# Editing a minibinder against an ArsR family regulator

The target is an ArsR family transcriptional regulator from Halanaerobiales, or possibly one domain of it. The site is a mostly helical surface with hydrophobic, polar and charged side chains.

Target sequence: MDLMKVLKALSHQNRIRILNLLQKQQLCVCEIENIMQINQSNASRHLNKLKQAGLIYSNQAAHWVYYYLNNKLIAEHTFLNNLFTEETLNLEICQLDELRLQKYNKSNLTCVNLSNDTSILDKI

Starting binder, 65 residues: QDFSEAIISKLARELMETLEEEEENDDDDDEDAEENRKALKSIARLLAKSGSKEIRRLGRRILSQ

Co-folded model of the target and the binder:
Amino acid sequence: MDLMKVLKALSHQNRIRILNLLQKQQLCVCEIENIMQINQSNASRHLNKLKQAGLIYSNQAAHWVYYYLNNKLIAEHTFLNNLFTEETLNLEICQLDELRLQKYNKSNLTCVNLSNDTSILDKI
Amino acid sequence: QDFSEAIISKLARELMETLEEEEENDDDDDEDAEENRKALKSIARLLAKSGSKEIRRLGRRILSQ
């Protein structure tokens, strides 16, 4: 583990928000954009920093790149485990992200719908 | 081997400089800087509970900022 890369990646609100969402499920960039209400360039920049730190992986399936946690790395390091069991539960913005994720999951929306209308989650 | 206080201070300083650098490159205002400091302090508290002595010292140094 490159500790300084990991700590730098964790020292940004939006990267903590992304990690919290990916702890719940795999997501594509358009899902992250809509749930967190950030633009694609912002989301892509943060996802790249998290990948370079080894905290997440990506996999391409057809037209969509999906992101997921490096669960092995997180399980091997106590402070990373505690991030997901203690600190993200106490962050107000992460609670709002989880509510929007639940709203998305209860809908029939997909990455196709989200890519066509970046505000669609607010209309339902 | 234990890291020296100088090494711990250097790592903490580099981390703080990285946060300042990112805030300048974003289109966001001072609000994002405060939220990033909150995130860093939360991480530092987790570091202070770590099993590694060097990681605990780093966390405590960050919290003393």

All structures and binding outcomes here come from computer prediction, not measurement. Each variant edits the binder and is compared with the parent sequence, the best design up to that point.

## 1. What do Leu15 to Ala, Glu22 to Gly, Glu35 to Gln and Lys49 to Met do together?

In helix 1, Leu15 rests against target Leu7 and Lys8, and Glu22 forms salt bridges with target Arg15 and Lys49. In helix 2, Glu35 touches target Gln13, and the binder's Lys49 pairs with target Glu86.

Computed binding goes down, and no reliable pose emerges. Lost packing and charge pairing may both contribute, but the edits cannot be separated.

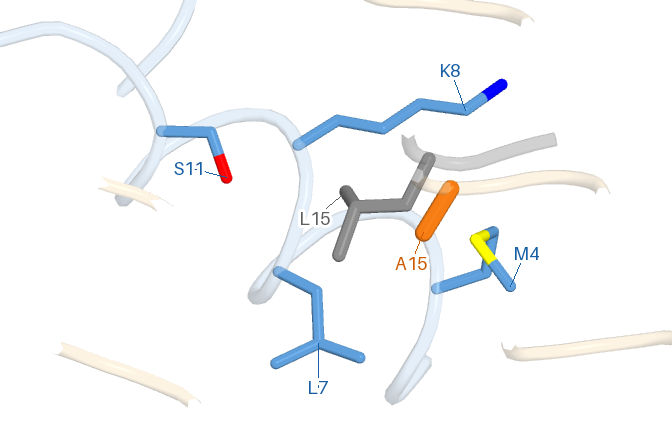
Leu15 to Ala near target Met4, Leu7, Lys8 and Ser11, with the old side chain gray, the new one orange and target residues blue. Dashes in these pictures mark polar contacts in a single prediction; only those that persist from model to model count as bonds in the text.

## 2. What follows from Leu40 to Thr?

Leu40, in helix 2, only grazes target Ser11.

Predicted binding is greatly reduced, and the binder's placement becomes uncertain. So light a contact hardly explains this. Leucine may support the binder's fold, which the smaller, β-branched threonine could weaken.

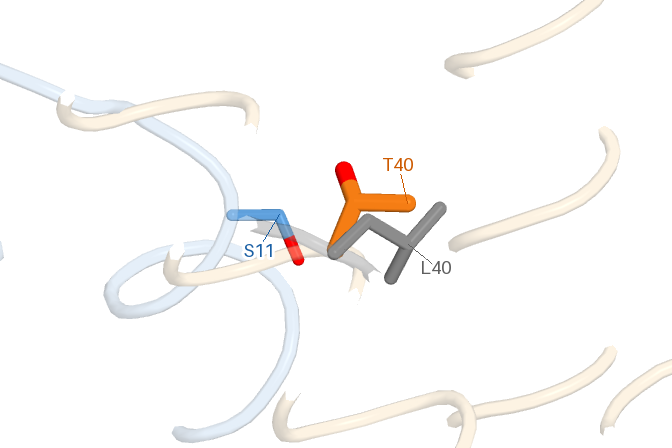
Leu40 to Thr beside target Ser11, with the variant laid onto the parent's pose.

## 3. How does Ser42 to Met fare?

Ser42, in helix 2, lies against target Glu87.

The edit is predicted to improve binding and is carried forward. Met42 keeps that contact and reaches target Ile16, Leu83 and Leu91, while binder Ala39 meets target Ser11. The long, flexible side chain probably fills a hydrophobic patch beyond serine's reach.

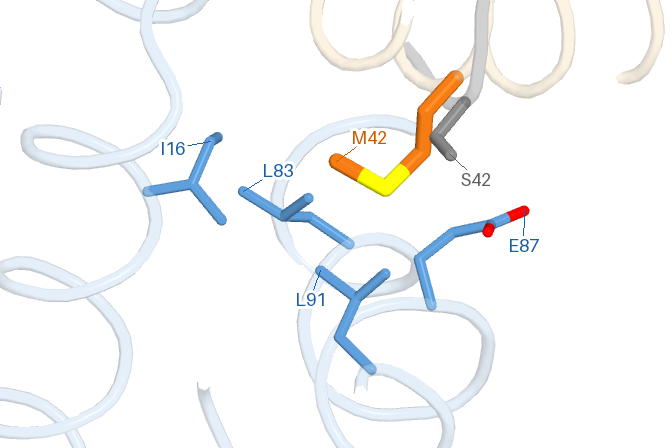
Ser42 to Met among target Ile16, Leu83, Glu87 and Leu91.

## 4. What does Thr18 to Tyr change?

Thr18, in helix 1, packs against target Lys8 and hydrogen-bonds to it.

Computed binding goes up, so Tyr18 joins the parent sequence. The packing remains, but the hydrogen bond disappears, as does one between binder Asp30 and target His46. The contacts leave the gain unexplained, though a broad ring may cover lysine's hydrocarbon stem better.

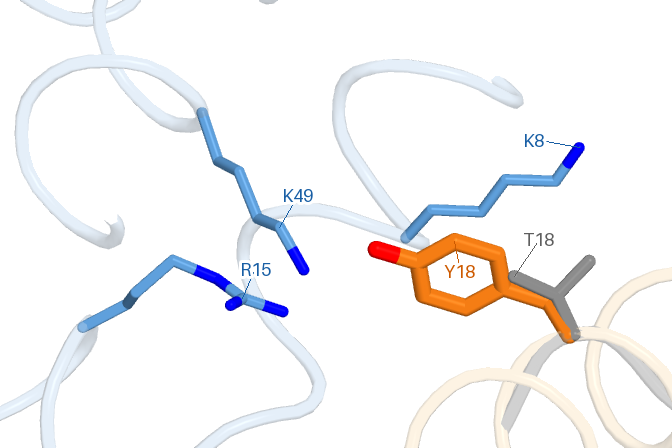
Thr18 to Tyr with target Lys8, Arg15 and Lys49.

## 5. What about Glu14 to Ala, Tyr18 to Val, Glu22 to Gly and Asp26 to Asn?

In helix 1, Glu14 touches target Met4 and pairs with target Lys8, which Tyr18 also touches. Glu22 bridges to target Arg15 and Lys49, and the loop residue Asp26 to target Arg45.

Computed binding goes down sharply. Val18 still meets target Lys8, but Ala14 merely brushes target Met4, and Gly22 and Asn26 hold no lasting contact. Removing acids that face a basic surface is a likely cause, though no edit is isolated.

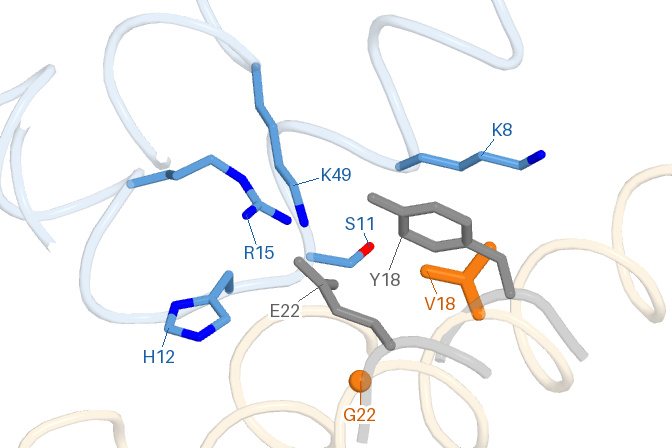
Tyr18 to Val and Glu22 to Gly near target Lys8, Ser11, His12, Arg15 and Lys49.

## 6. How do Leu11 to Tyr, Leu19 to Arg, Asn36 to Asp and Met42 to Val combine?

In helix 1, Leu11 touches target Met4 and Leu19 touches target Ser11. In helix 2, Asn36 lies against target His12 and hydrogen-bonds to the target's Gln13 backbone. Met42 covers target Ile16, Leu83, Glu87 and Leu91.

Predicted binding is reduced. Tyr11 and Arg19 keep their partners, but Asp36 disengages and the shorter Val42 misses target Leu83. Aspartate cannot donate a hydrogen bond as asparagine does, which may be part of this shared result.

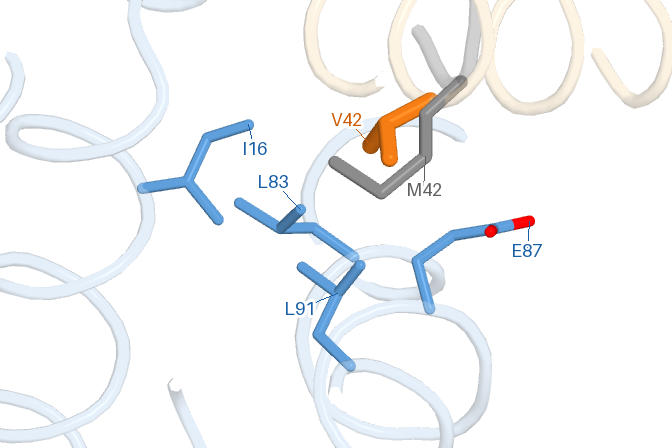
Met42 to Val among target Ile16, Leu83, Glu87 and Leu91.

## 7. What is the effect of Lys49 to Arg?

The binder's Lys49, in helix 2, forms a salt bridge with target Glu86.

Predicted binding is essentially unchanged, and the parent sequence stays. Arginine makes the same bridge, as expected of another long, positive side chain.

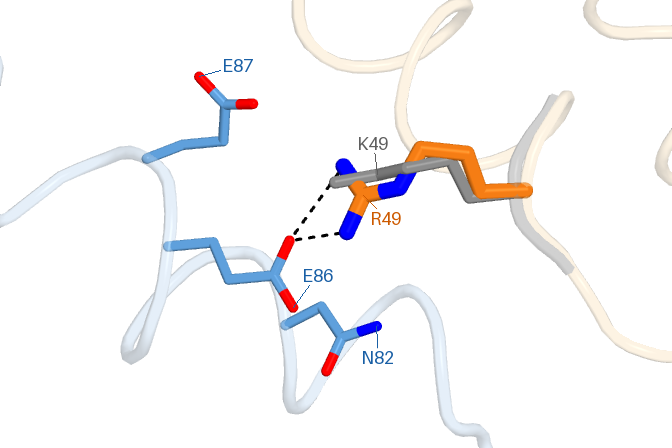
Lys49 to Arg near target Asn82, Glu86 and Glu87.

## 8. What happens with Ala39 to Pro?

Ala39, in helix 2, sits against target Ser11 and His12.

The edit is predicted to impair binding severely. Pro39 adds a contact with target Gln13, but binder Glu35 and Asn36 lose their hold on the target's His12 and Gln13 region. Proline lacks a backbone NH and probably distorts the helix, displacing these neighbors.

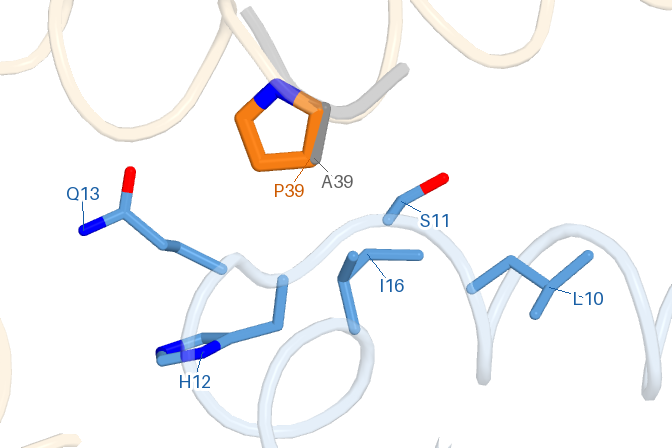
Ala39 to Pro near target Ser11, His12, Gln13 and Ile16.

## 9. Where does Leu46 to Phe lead?

Leu46, in helix 2, packs against target Asn82, Leu83 and Glu87.

Computed binding goes down. The ring adds target Phe79, Glu86 and Thr88 but leaves Glu87. Further along the helix, binder Ala39 loses target Ser11 and His12, and Glu35 loses its hydrogen bond to target Gln13. The extra bulk may lever the helix away.

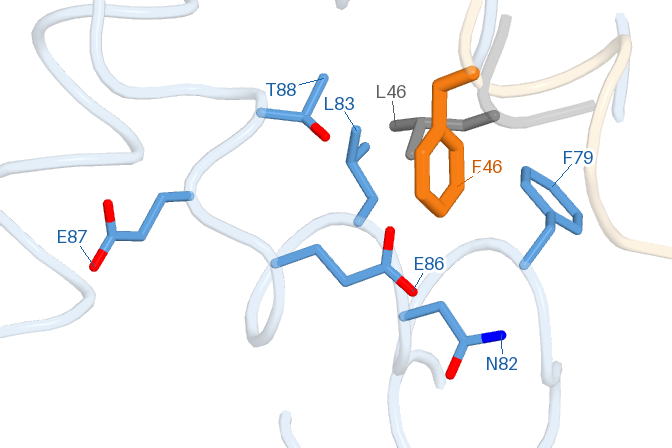
Leu46 to Phe among target Phe79, Asn82, Leu83, Glu86, Glu87 and Thr88.

## 10. What comes of Phe3 to Trp?

Phe3, in the binder's N-terminal loop, has no persistent target partner.

Predicted binding is improved, and Trp3 is kept. It only skims target Leu3, while binder Asp30 gains a salt bridge with target Arg45 and a hydrogen bond to target His46. The benefit may be indirect, and its cause is unclear.

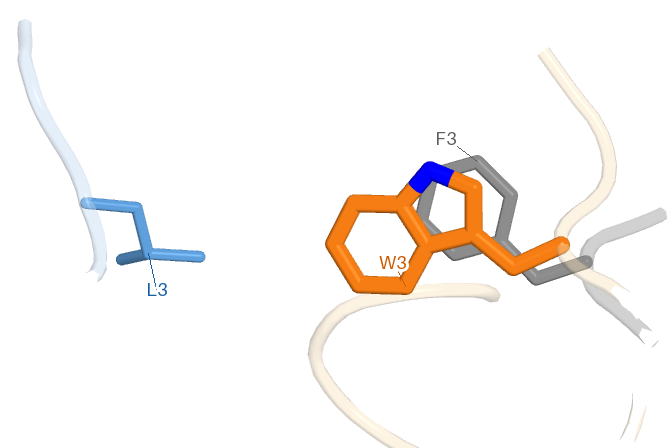
Phe3 to Trp beside target Leu3.

## 11. What does Glu22 to Asn do?

Glu22 reaches from helix 1 to pair with target Arg15 and Lys49.

Computed binding goes down steeply, leaving no dependable pose. Asparagine is shorter, neutral and less suited to helices. This single edit suggests that glutamate anchors the binder, consistent with both variants containing Gly22.

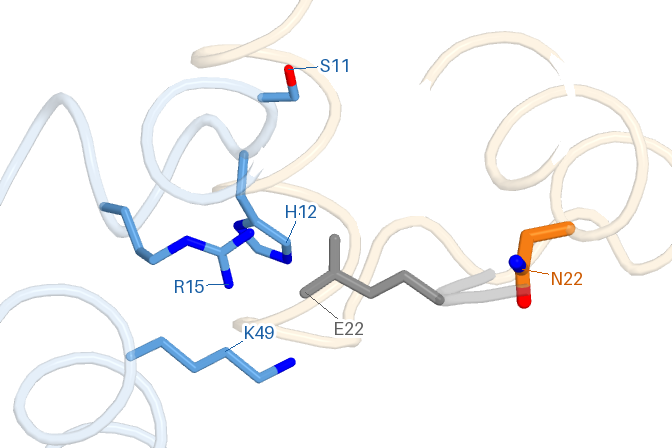
Glu22 to Asn near target Ser11, His12, Arg15 and Lys49, with the variant laid onto the parent's pose.

## 12. How does Asp27 to Asn turn out?

Asp27, in the acidic loop after helix 1, makes marginal contact with target Asn42.

Computed binding stays about level, so the edit is not kept. Asn27 has no regular partner, and binder Ser50 now touches target Thr78. This particular charge appears to contribute little.

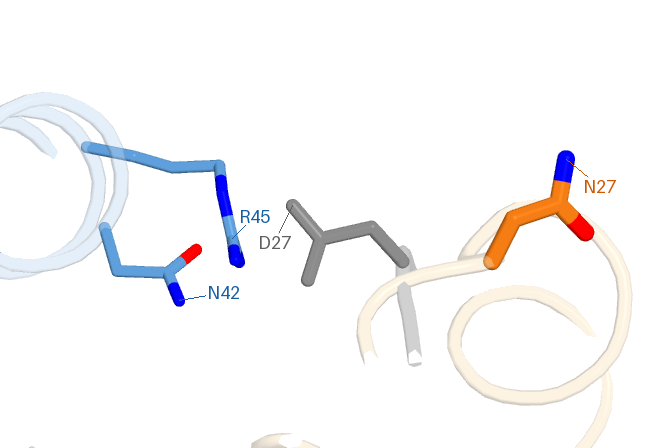
Asp27 to Asn near target Asn42 and Arg45.

## 13. What results from Asp30 to Glu?

In the same loop, Asp30 hydrogen-bonds to target Asn14 and His46, touches target Asn42 and pairs with target Arg45.

Predicted binding is about the same, and the parent sequence stands. Glu30 holds none of those contacts, although binder Asn36 gains a hydrogen bond to target His12. The loop may be flexible enough that its contacts matter less than they appear to.

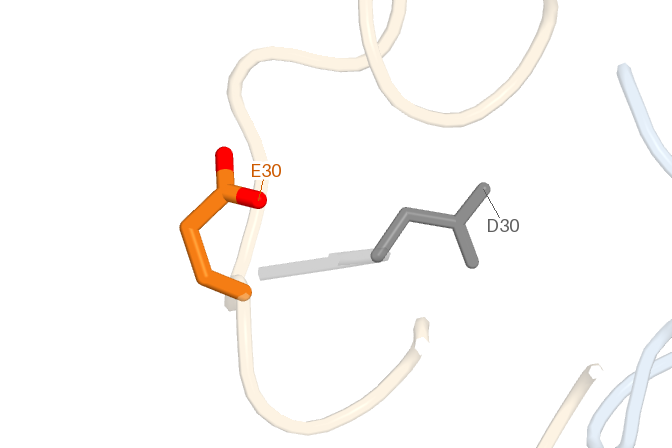
Asp30 to Glu, with the parent binder laid onto the variant's pose.

## 14. What do Leu11 to Met, Glu31 to Ala, Ala39 to Thr and Lys49 to Arg do together?

Leu11, in helix 1, touches target Met4, while the loop residue Glu31 has no stable partner. In helix 2, Ala39 meets target Ser11 and His12, and Lys49 pairs with target Glu86.

The combination is predicted to improve binding, and all its edits are carried forward. Met11 and Arg49 keep their partners, Ala31 grazes target His12, and Thr39 extends to target Ile16. Binder Tyr18 and Asp26 gain hydrogen bonds to target Lys49 and His12, respectively. Fuller packing by Thr39 may help, but no edit can be credited individually, and Arg49 alone made little difference earlier.

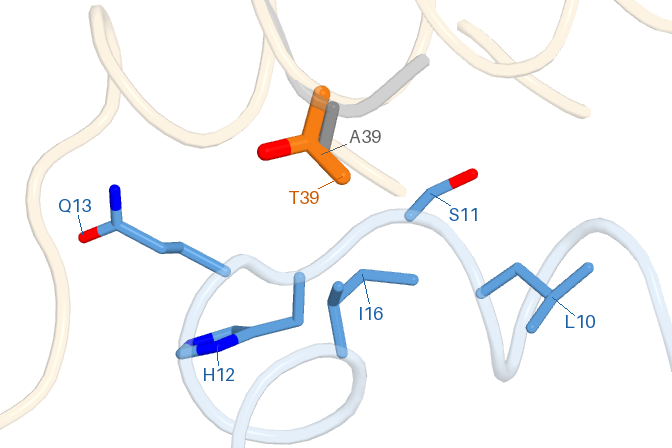
Ala39 to Thr near target Ser11, His12, Gln13 and Ile16.

## 15. What follows from Leu15 to Pro?

Leu15, midway along helix 1, packs against target Met4, Leu7 and Lys8.

Predicted binding is strongly reduced. The pose shifts, Pro15 makes no lasting contact, and binder Glu14 loses target Met4 and Lys8. Proline probably disrupts the helix as well as removing leucine's hydrophobic surface.

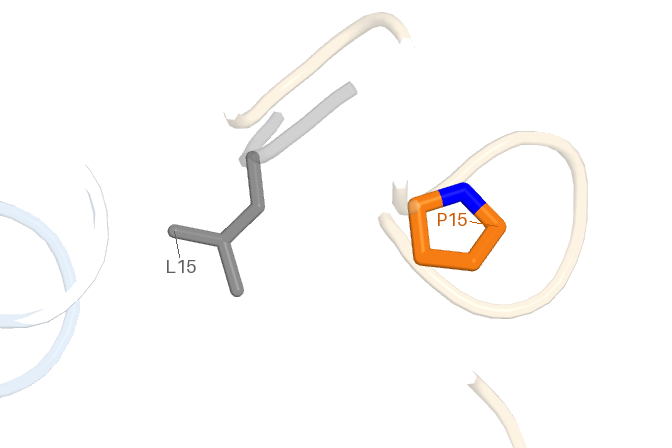
Leu15 to Pro, with the parent binder laid onto the variant's pose.

## 16. How does Ser9 to Asp fare?

Ser9, in helix 1, makes no consistent target contact.

Computed binding hardly moves, and the edit is left behind. Asp9 likewise has no partner, probably because it faces away from the interface. New loop contacts, including binder Asp29 with target Asn39, bring no clear gain.

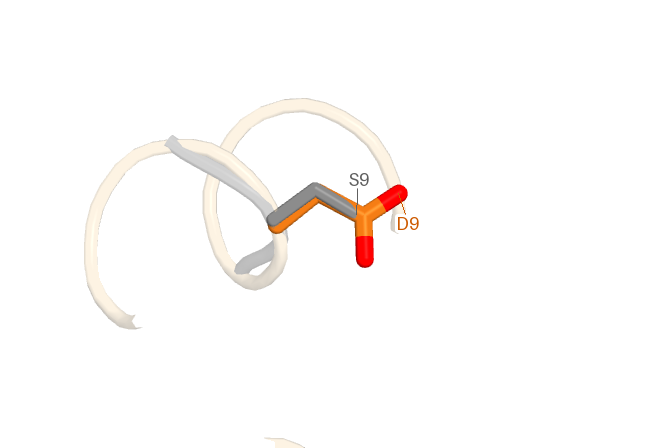
Ser9 to Asp on the binder.

## 17. What is the effect of Arg49 to His?

The binder's Arg49, in helix 2, pairs with target Glu86.

Predicted binding is effectively unchanged, so Arg49 stays. The shorter, mostly neutral histidine loses the salt bridge, which suggests that this pairing is dispensable.

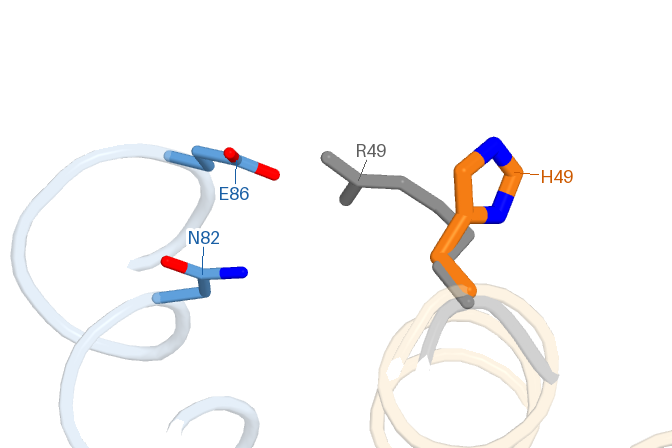
Arg49 to His near target Asn82 and Glu86.

## The resulting design

The best design is variant 14, with a confidently modelled interface and far better predicted binding than the start. It carries Phe3 to Trp, Leu11 to Met, Thr18 to Tyr, Glu31 to Ala, Ala39 to Thr, Ser42 to Met and Lys49 to Arg.

Final sequence: QDWSEAIISKMARELMEYLEEEEENDDDDDADAEENRKTLKMIARLLARSGSKEIRRLGRRILSQ

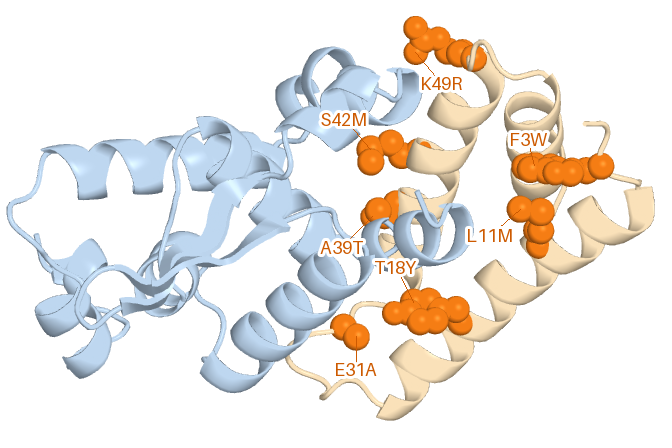
The final complex, with the target pale blue, the binder pale orange and side chains that differ from the start as orange spheres.

## What this target wants from a binder

On helix 1, the predictions favor Glu22 facing target Arg15, Leu15 against target Met4, Leu7 and Lys8, and aromatic Tyr18 over target Lys8. Near the binder's N-terminus, they prefer tryptophan to phenylalanine at position 3.

On helix 2, they favor a long hydrophobic side chain such as Met42 toward target Ile16, leucine rather than phenylalanine at position 46, and retaining Leu40. Asn36 and Thr39 fit around target His12, and Ile43 and Leu47 cover target Leu10, Leu7 and Phe79, though their individual contributions are untested.

Binder positions 9, 27, 30 and 49 tolerate the single edits tried. The predictions argue against proline within the contacting helices, removing Glu22, and extra bulk that adds local contacts at the expense of those farther along the helix.